Minibinder variants against an Rrf2 family transcriptional regulator

The target is an Rrf2 family transcriptional regulator from the Chryseobacterium group.

Target sequence: MLIFSHTCQYAIKACIVLATEKRKVGIIDISEVIGTPTAFTSKILQQLTKKQLISSGKGKGGGFYLSDEQFESLTIKDIYENFEGKEVLTSCLLGLKQCSGENPCPIHHLAIAVRENVLIMFQYKIKDLKDLGSVMQMMAVPSDL

Starting binder sequence: RYPRRFAGMTAAELKAFLEATPGARAGRQIYRLFIDDDDEDDDDADLSDDQILELLIDALDWAQHYHGTLN

All structures and binding outcomes here are computed predictions, not measurements.

1. H67->Y replaces a histidine in binder helix 3 that rests against target H6 and Y10 and hydrogen-bonds to the latter. The mutation is predicted to diminish binding, so the starting design remains the parent sequence. The variant cannot be placed reliably on the target; the longer tyrosine may be unable to reproduce the imidazole's hydrogen-bond geometry.

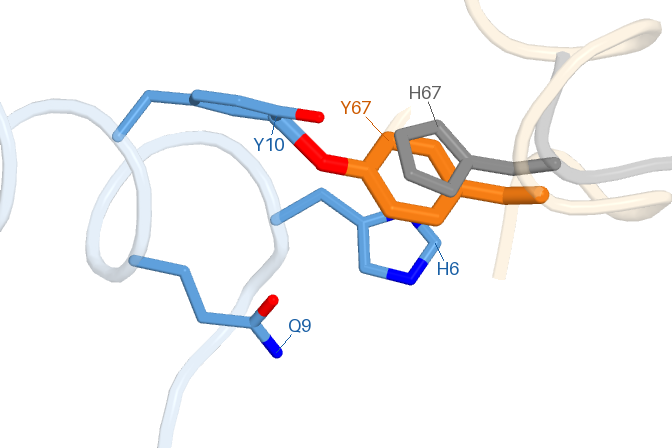
H67->Y near target H6, Q9 and Y10, with the old side chain gray, the new one orange and target residues blue. Dashes in these pictures mark polar contacts in a single prediction; only those that persist from model to model count as bonds in the text.

2. L33->E puts an acid in binder helix 2, where leucine sits against target F40, K43 and Q47. The predicted effect is strongly negative, and L33 stays. No dependable bound arrangement emerges. Burying a carboxylate beside the target's phenyl ring probably costs more than the nearby lysine can repay.

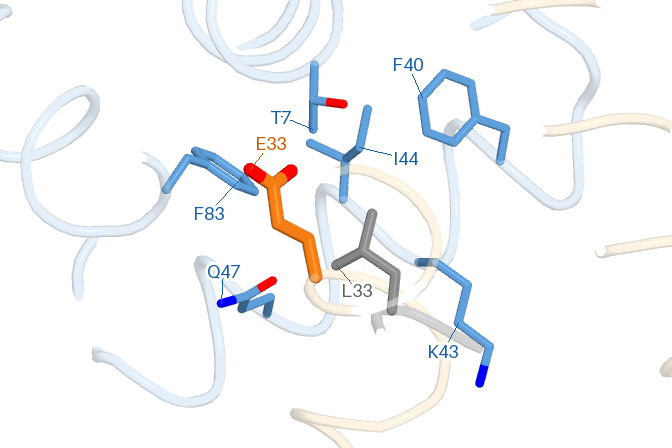
L33->E overlaid on the parent's pose, with target F40, K43, I44 and Q47.

3. D37->E lengthens a binder loop acid that forms a salt bridge with target K50. Predicted binding is essentially unchanged, and the parent sequence is retained. The glutamate only grazes target Q47, while binder D43 gains a hydrogen bond to target S42. The original bridge seems either dispensable or compensated.

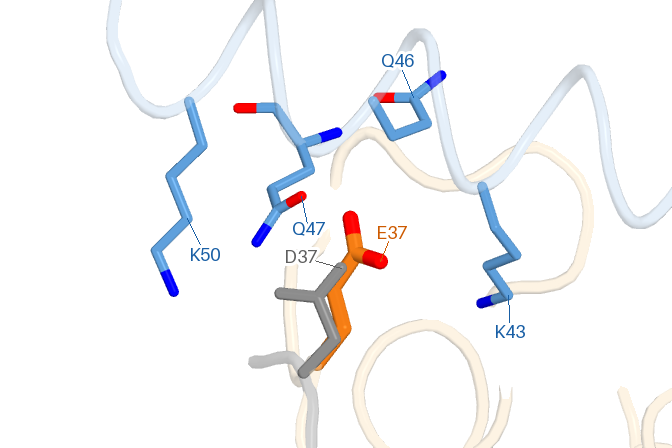
D37->E with target K43, Q46, Q47 and K50.

4. D42->E extends another loop aspartate, which pairs with target K43 and lies against target Q46. The mutation is computed to be about neutral and is not kept. The glutamate merely brushes Q46, and binder D41 takes up the salt bridge to K43, suggesting that neighboring acids in this loop can substitute for one another.

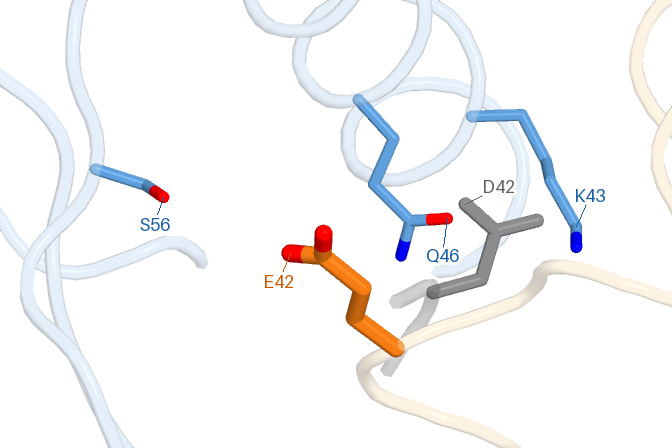
D42->E with target K43, Q46 and S56.

5. E40->W/D43->L/T69->L makes three binder loop positions hydrophobic. E40 has no lasting contact, D43 leans on target Q46, and T69 lightly touches target H6. Together the mutations are predicted to diminish binding sharply, and all are dropped. The variant's placement is uncertain. Losing acids near the target's lysines could contribute, but no single mutation can be blamed.

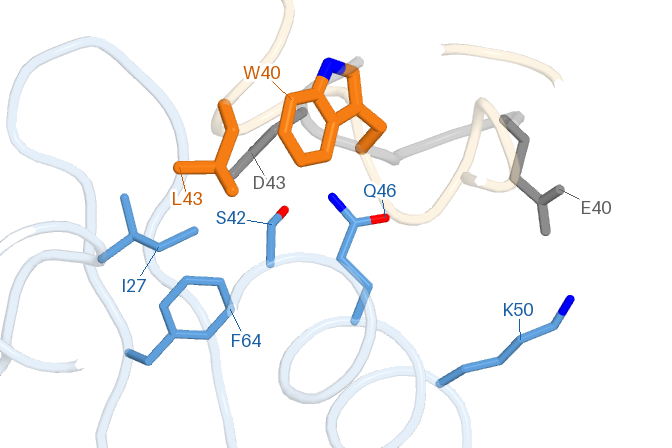
D43->L and E40->W with target I27, S42, Q46, K50 and F64.

6. Y66->R changes a helix 3 residue that only skims target Y10. The predicted effect is positive, and this variant becomes the parent sequence. Arginine touches Y10 just as lightly, so direct contacts do not explain the gain. A longer-range attraction to target D144 is one possibility.

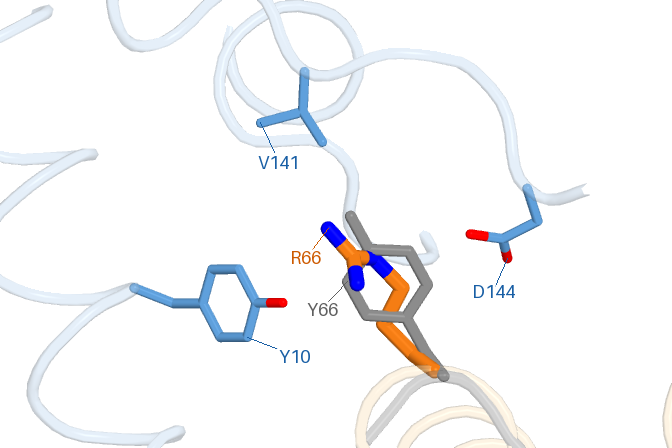
Y66->R with target Y10, V141 and D144.

7. W62->S removes the helix 3 indole that lies across target Y10, T36, P37 and F40. This is computed to be highly unfavorable, and W62 stays. The model finds no convincing complex, probably because a small polar serine leaves this broad, largely nonpolar patch uncovered.

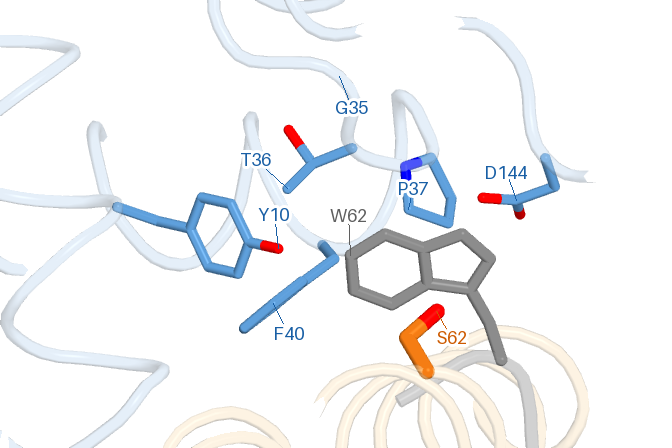
W62->S overlaid on the parent's pose, with target Y10, T36, P37 and F40.

8. R25->V/D42->P/H65->S alters helix 2, the acidic loop and helix 3. Binder R25 contacts target S5 and forms a salt bridge with target E84, binder D42 pairs with target K43, and binder H65 has no regular partner. The combination is predicted to diminish binding and is set aside. V25 and S65 make no sustained contact, and P42 grazes target Q46. Binder D41 picks up target K43 and Q46, a hydrogen bond to target T7 passes from the binder's A26 backbone to its Q29, and binder L33 loses target F83. The cause cannot be assigned to one mutation.

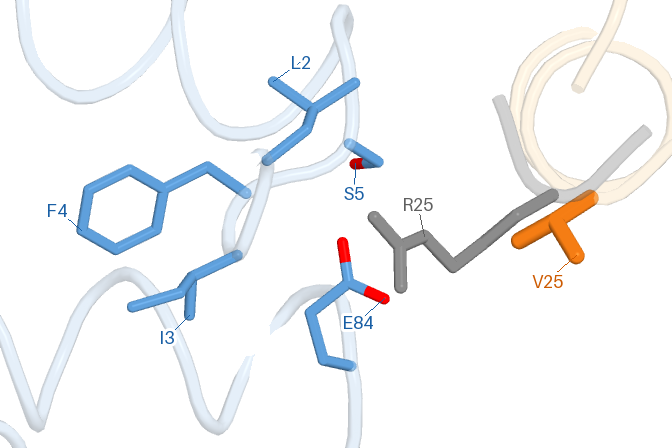
R25->V with target L2, I3, F4, S5 and E84.

9. Q29->I/F34->D/D42->N replaces three contacting residues. Binder Q29 touches target T7 and hydrogen-bonds to target S5, E84 and the F83 backbone. Binder F34 covers target A39, F40 and K43, and binder D42 pairs with that lysine. The predicted effect is strongly negative, leaving the parent sequence in place. No reliable complex is obtained; lost hydrogen bonds, aromatic packing and charge pairing could each contribute.

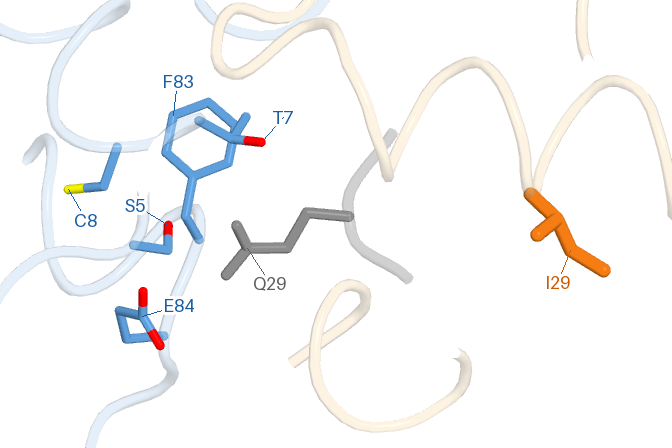
Q29->I overlaid on the parent's pose, with target S5, T7, F83 and E84.

10. W62->L substitutes an aliphatic side chain for the tryptophan spanning target Y10, T36, P37 and F40. It is predicted to diminish binding greatly and is discarded. As with serine, the binding mode is unresolved. Hydrophobicity alone appears insufficient, and the patch probably needs the indole's size and flat shape.

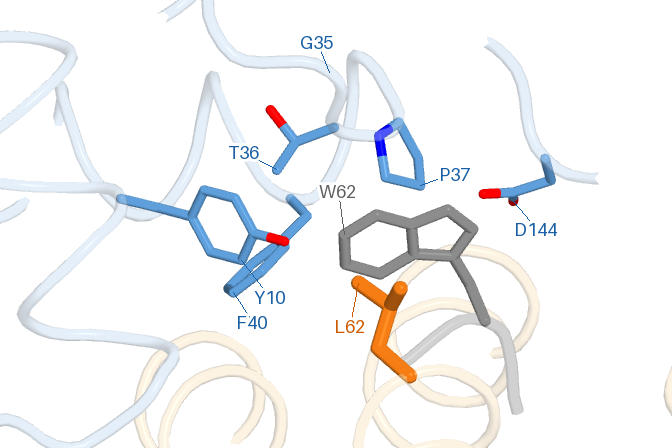
W62->L overlaid on the parent's pose, with target Y10, T36, P37 and F40.

11. L33->R introduces a positive charge where leucine, in the current parent sequence, contacts target F40, K43, Q47 and F83. The variant is computed to be very unfavorable and is not kept. It has no trustworthy placement. With both charges faring poorly, loss of a snug nonpolar fit is a likelier cause than the sign of the charge.

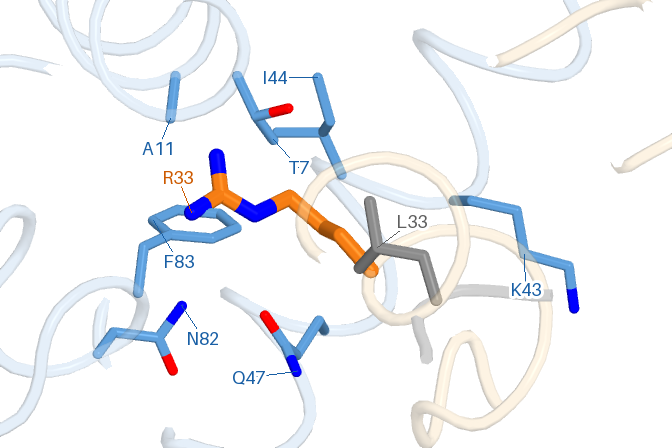
L33->R overlaid on the parent's pose, with target K43, I44, Q47 and F83.

12. F34->V shrinks the helix 2 side chain that covers target A39, F40 and K43. The predicted effect is large and negative, so F34 remains. The new contacts cannot be modeled with confidence. Valine probably lacks the ring's reach, and its beta branching is less suited to a helix.

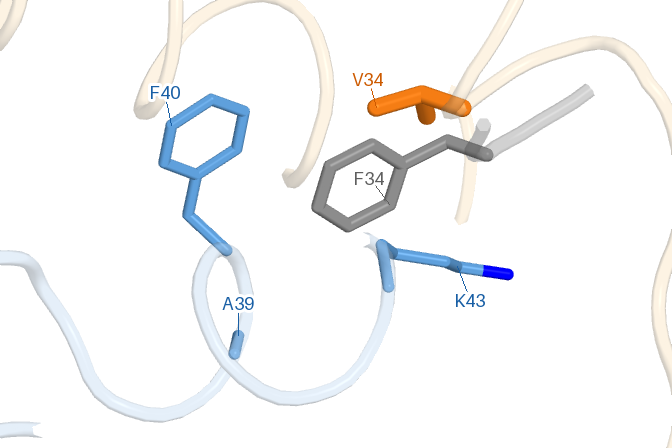
F34->V with target A39, F40 and K43.

13. R25->E reverses the charge of the residue that touches target S5 and pairs with target E84. Computed binding hardly changes, and the parent sequence stands. E25 has no persistent partner, and binder A26 and Q29 lose contacts with target T7, as does binder L33 with target F83. The arginine's salt bridge appears to add little net benefit, as is common for solvent-exposed ion pairs.

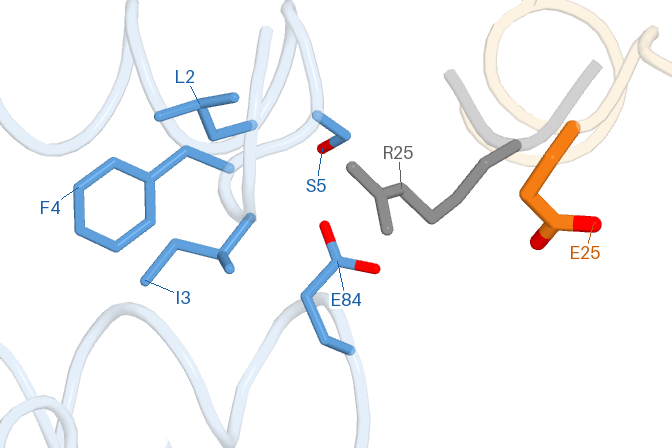
R25->E with target L2, I3, F4, S5 and E84.

14. Q29->G deletes the side chain that touches target T7 and hydrogen-bonds to target S5, E84 and the F83 backbone. The mutation is predicted to diminish binding severely, and Q29 is retained. Glycine makes no stable contact, and backbone hydrogen bonds from binder A26 to target T7 and from binder N71 to target H6 also disappear. The glutamine likely anchors this polar region, though glycine may also loosen helix 2.

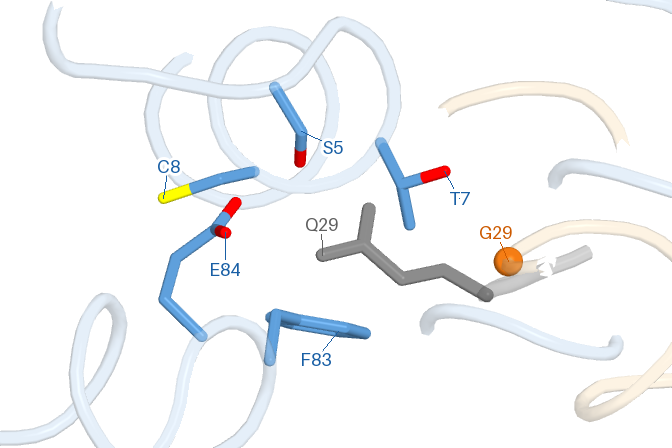
Q29->G with target S5, T7, F83 and E84.

15. L33->Y places an aromatic ring where leucine meets target F40, K43, Q47 and F83. This is computed to be strongly unfavorable, and leucine stays. No well-defined complex results. Taken with the glutamate and arginine variants, this suggests a tight nonpolar site that accepts neither charge nor a bulky phenol.

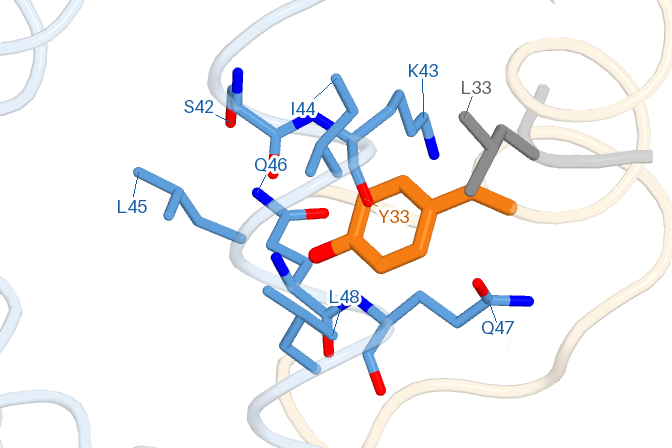
L33->Y overlaid on the parent's pose, with target K43, I44 and Q47.

16. R25->S/D37->E/R66->V changes the arginine that contacts target S5 and E84, an aspartate now only brushing target K43 and K50, and the arginine skimming target Y10. The combination is predicted to boost binding and becomes the parent sequence. S25 has no lasting contact, while E37 and V66 just reach K50 and Y10, respectively. The contacts with target T7 and F83 lost in variant 13 are lost again. These changes do not explain the gain, and no one mutation can be credited; D37->E alone is about neutral in the starting design.

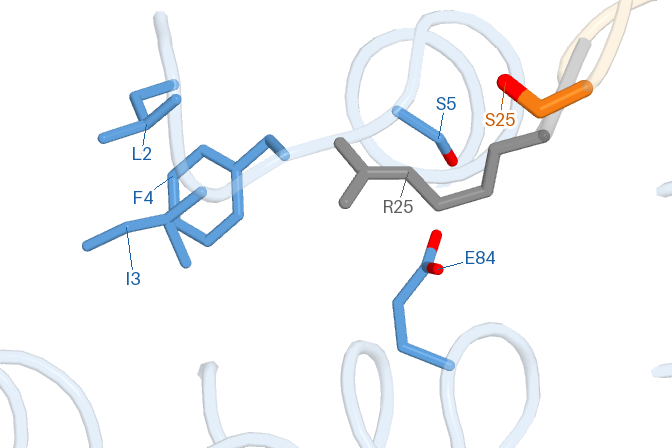
R25->S with target L2, I3, F4, S5 and E84.

17. A26->F enlarges a helix 2 alanine that has no consistent target contact in the parent sequence. The mutation is computed to be favorable and is kept. The ring settles against target H6, T7, Y10 and F40. Binder W62 gains a hydrogen bond to the target G35 backbone, and the binder N71 backbone gains one to target H6, while binder L33 loses target Q47. Phenylalanine probably fills space that alanine leaves empty, extending the aromatic cluster.

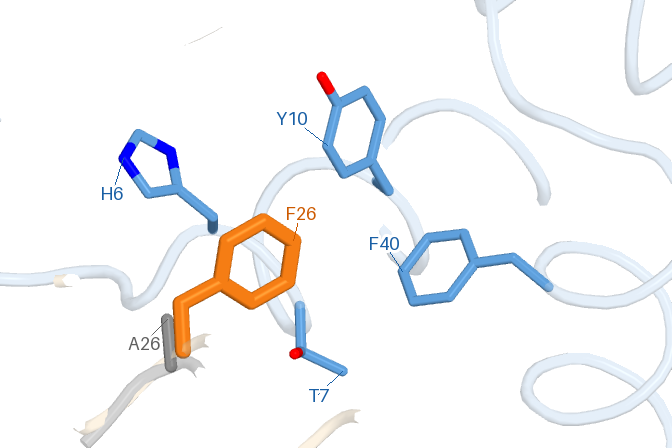
A26->F with target H6, T7, Y10 and F40.

Variant 17 is the best design overall, with a confidently modeled interface and far better predicted binding than the start, from which it differs by R25->S/A26->F/D37->E/Y66->V.

Final binder sequence: RYPRRFAGMTAAELKAFLEATPGASFGRQIYRLFIDEDDEDDDDADLSDDQILELLIDALDWAQHVHGTLN

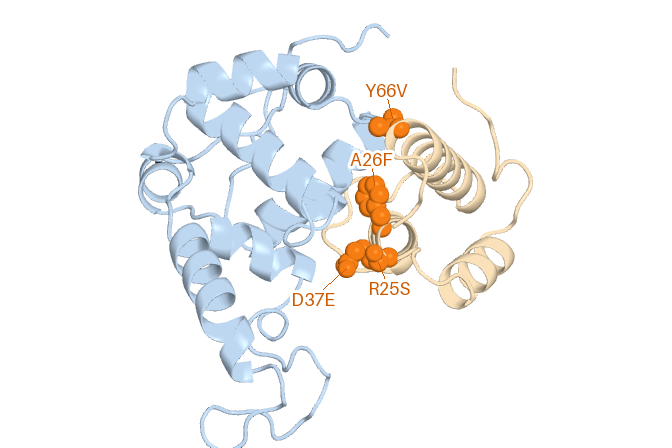
The final complex, with the target pale blue, the binder pale orange and side chains that differ from the start as orange spheres.

The predictions favor a binder that covers target F40, Y10 and their neighbors with closely fitting nonpolar side chains: phenylalanine at binder positions 26 and 34, leucine at 33 and tryptophan at 62. Binder I30 and L55 add packing against target F40 and A39, respectively, though neither is varied here. Around this core, the preferred polar residues are binder Q29, which hydrogen-bonds to target T7 and E84 in the final model, and binder H67, which meets target H6 and Y10.

The binder's acidic loop complements target K43 and K50, although the particular acids that pair with them can change. Binder positions 25 and 66 tolerate quite different side chains, and a salt bridge to target E84 appears unnecessary. The changes to avoid, according to the predictions, are charge or a bulky ring at binder position 33, smaller side chains at 34 or 62, glycine at 29 and tyrosine at 67.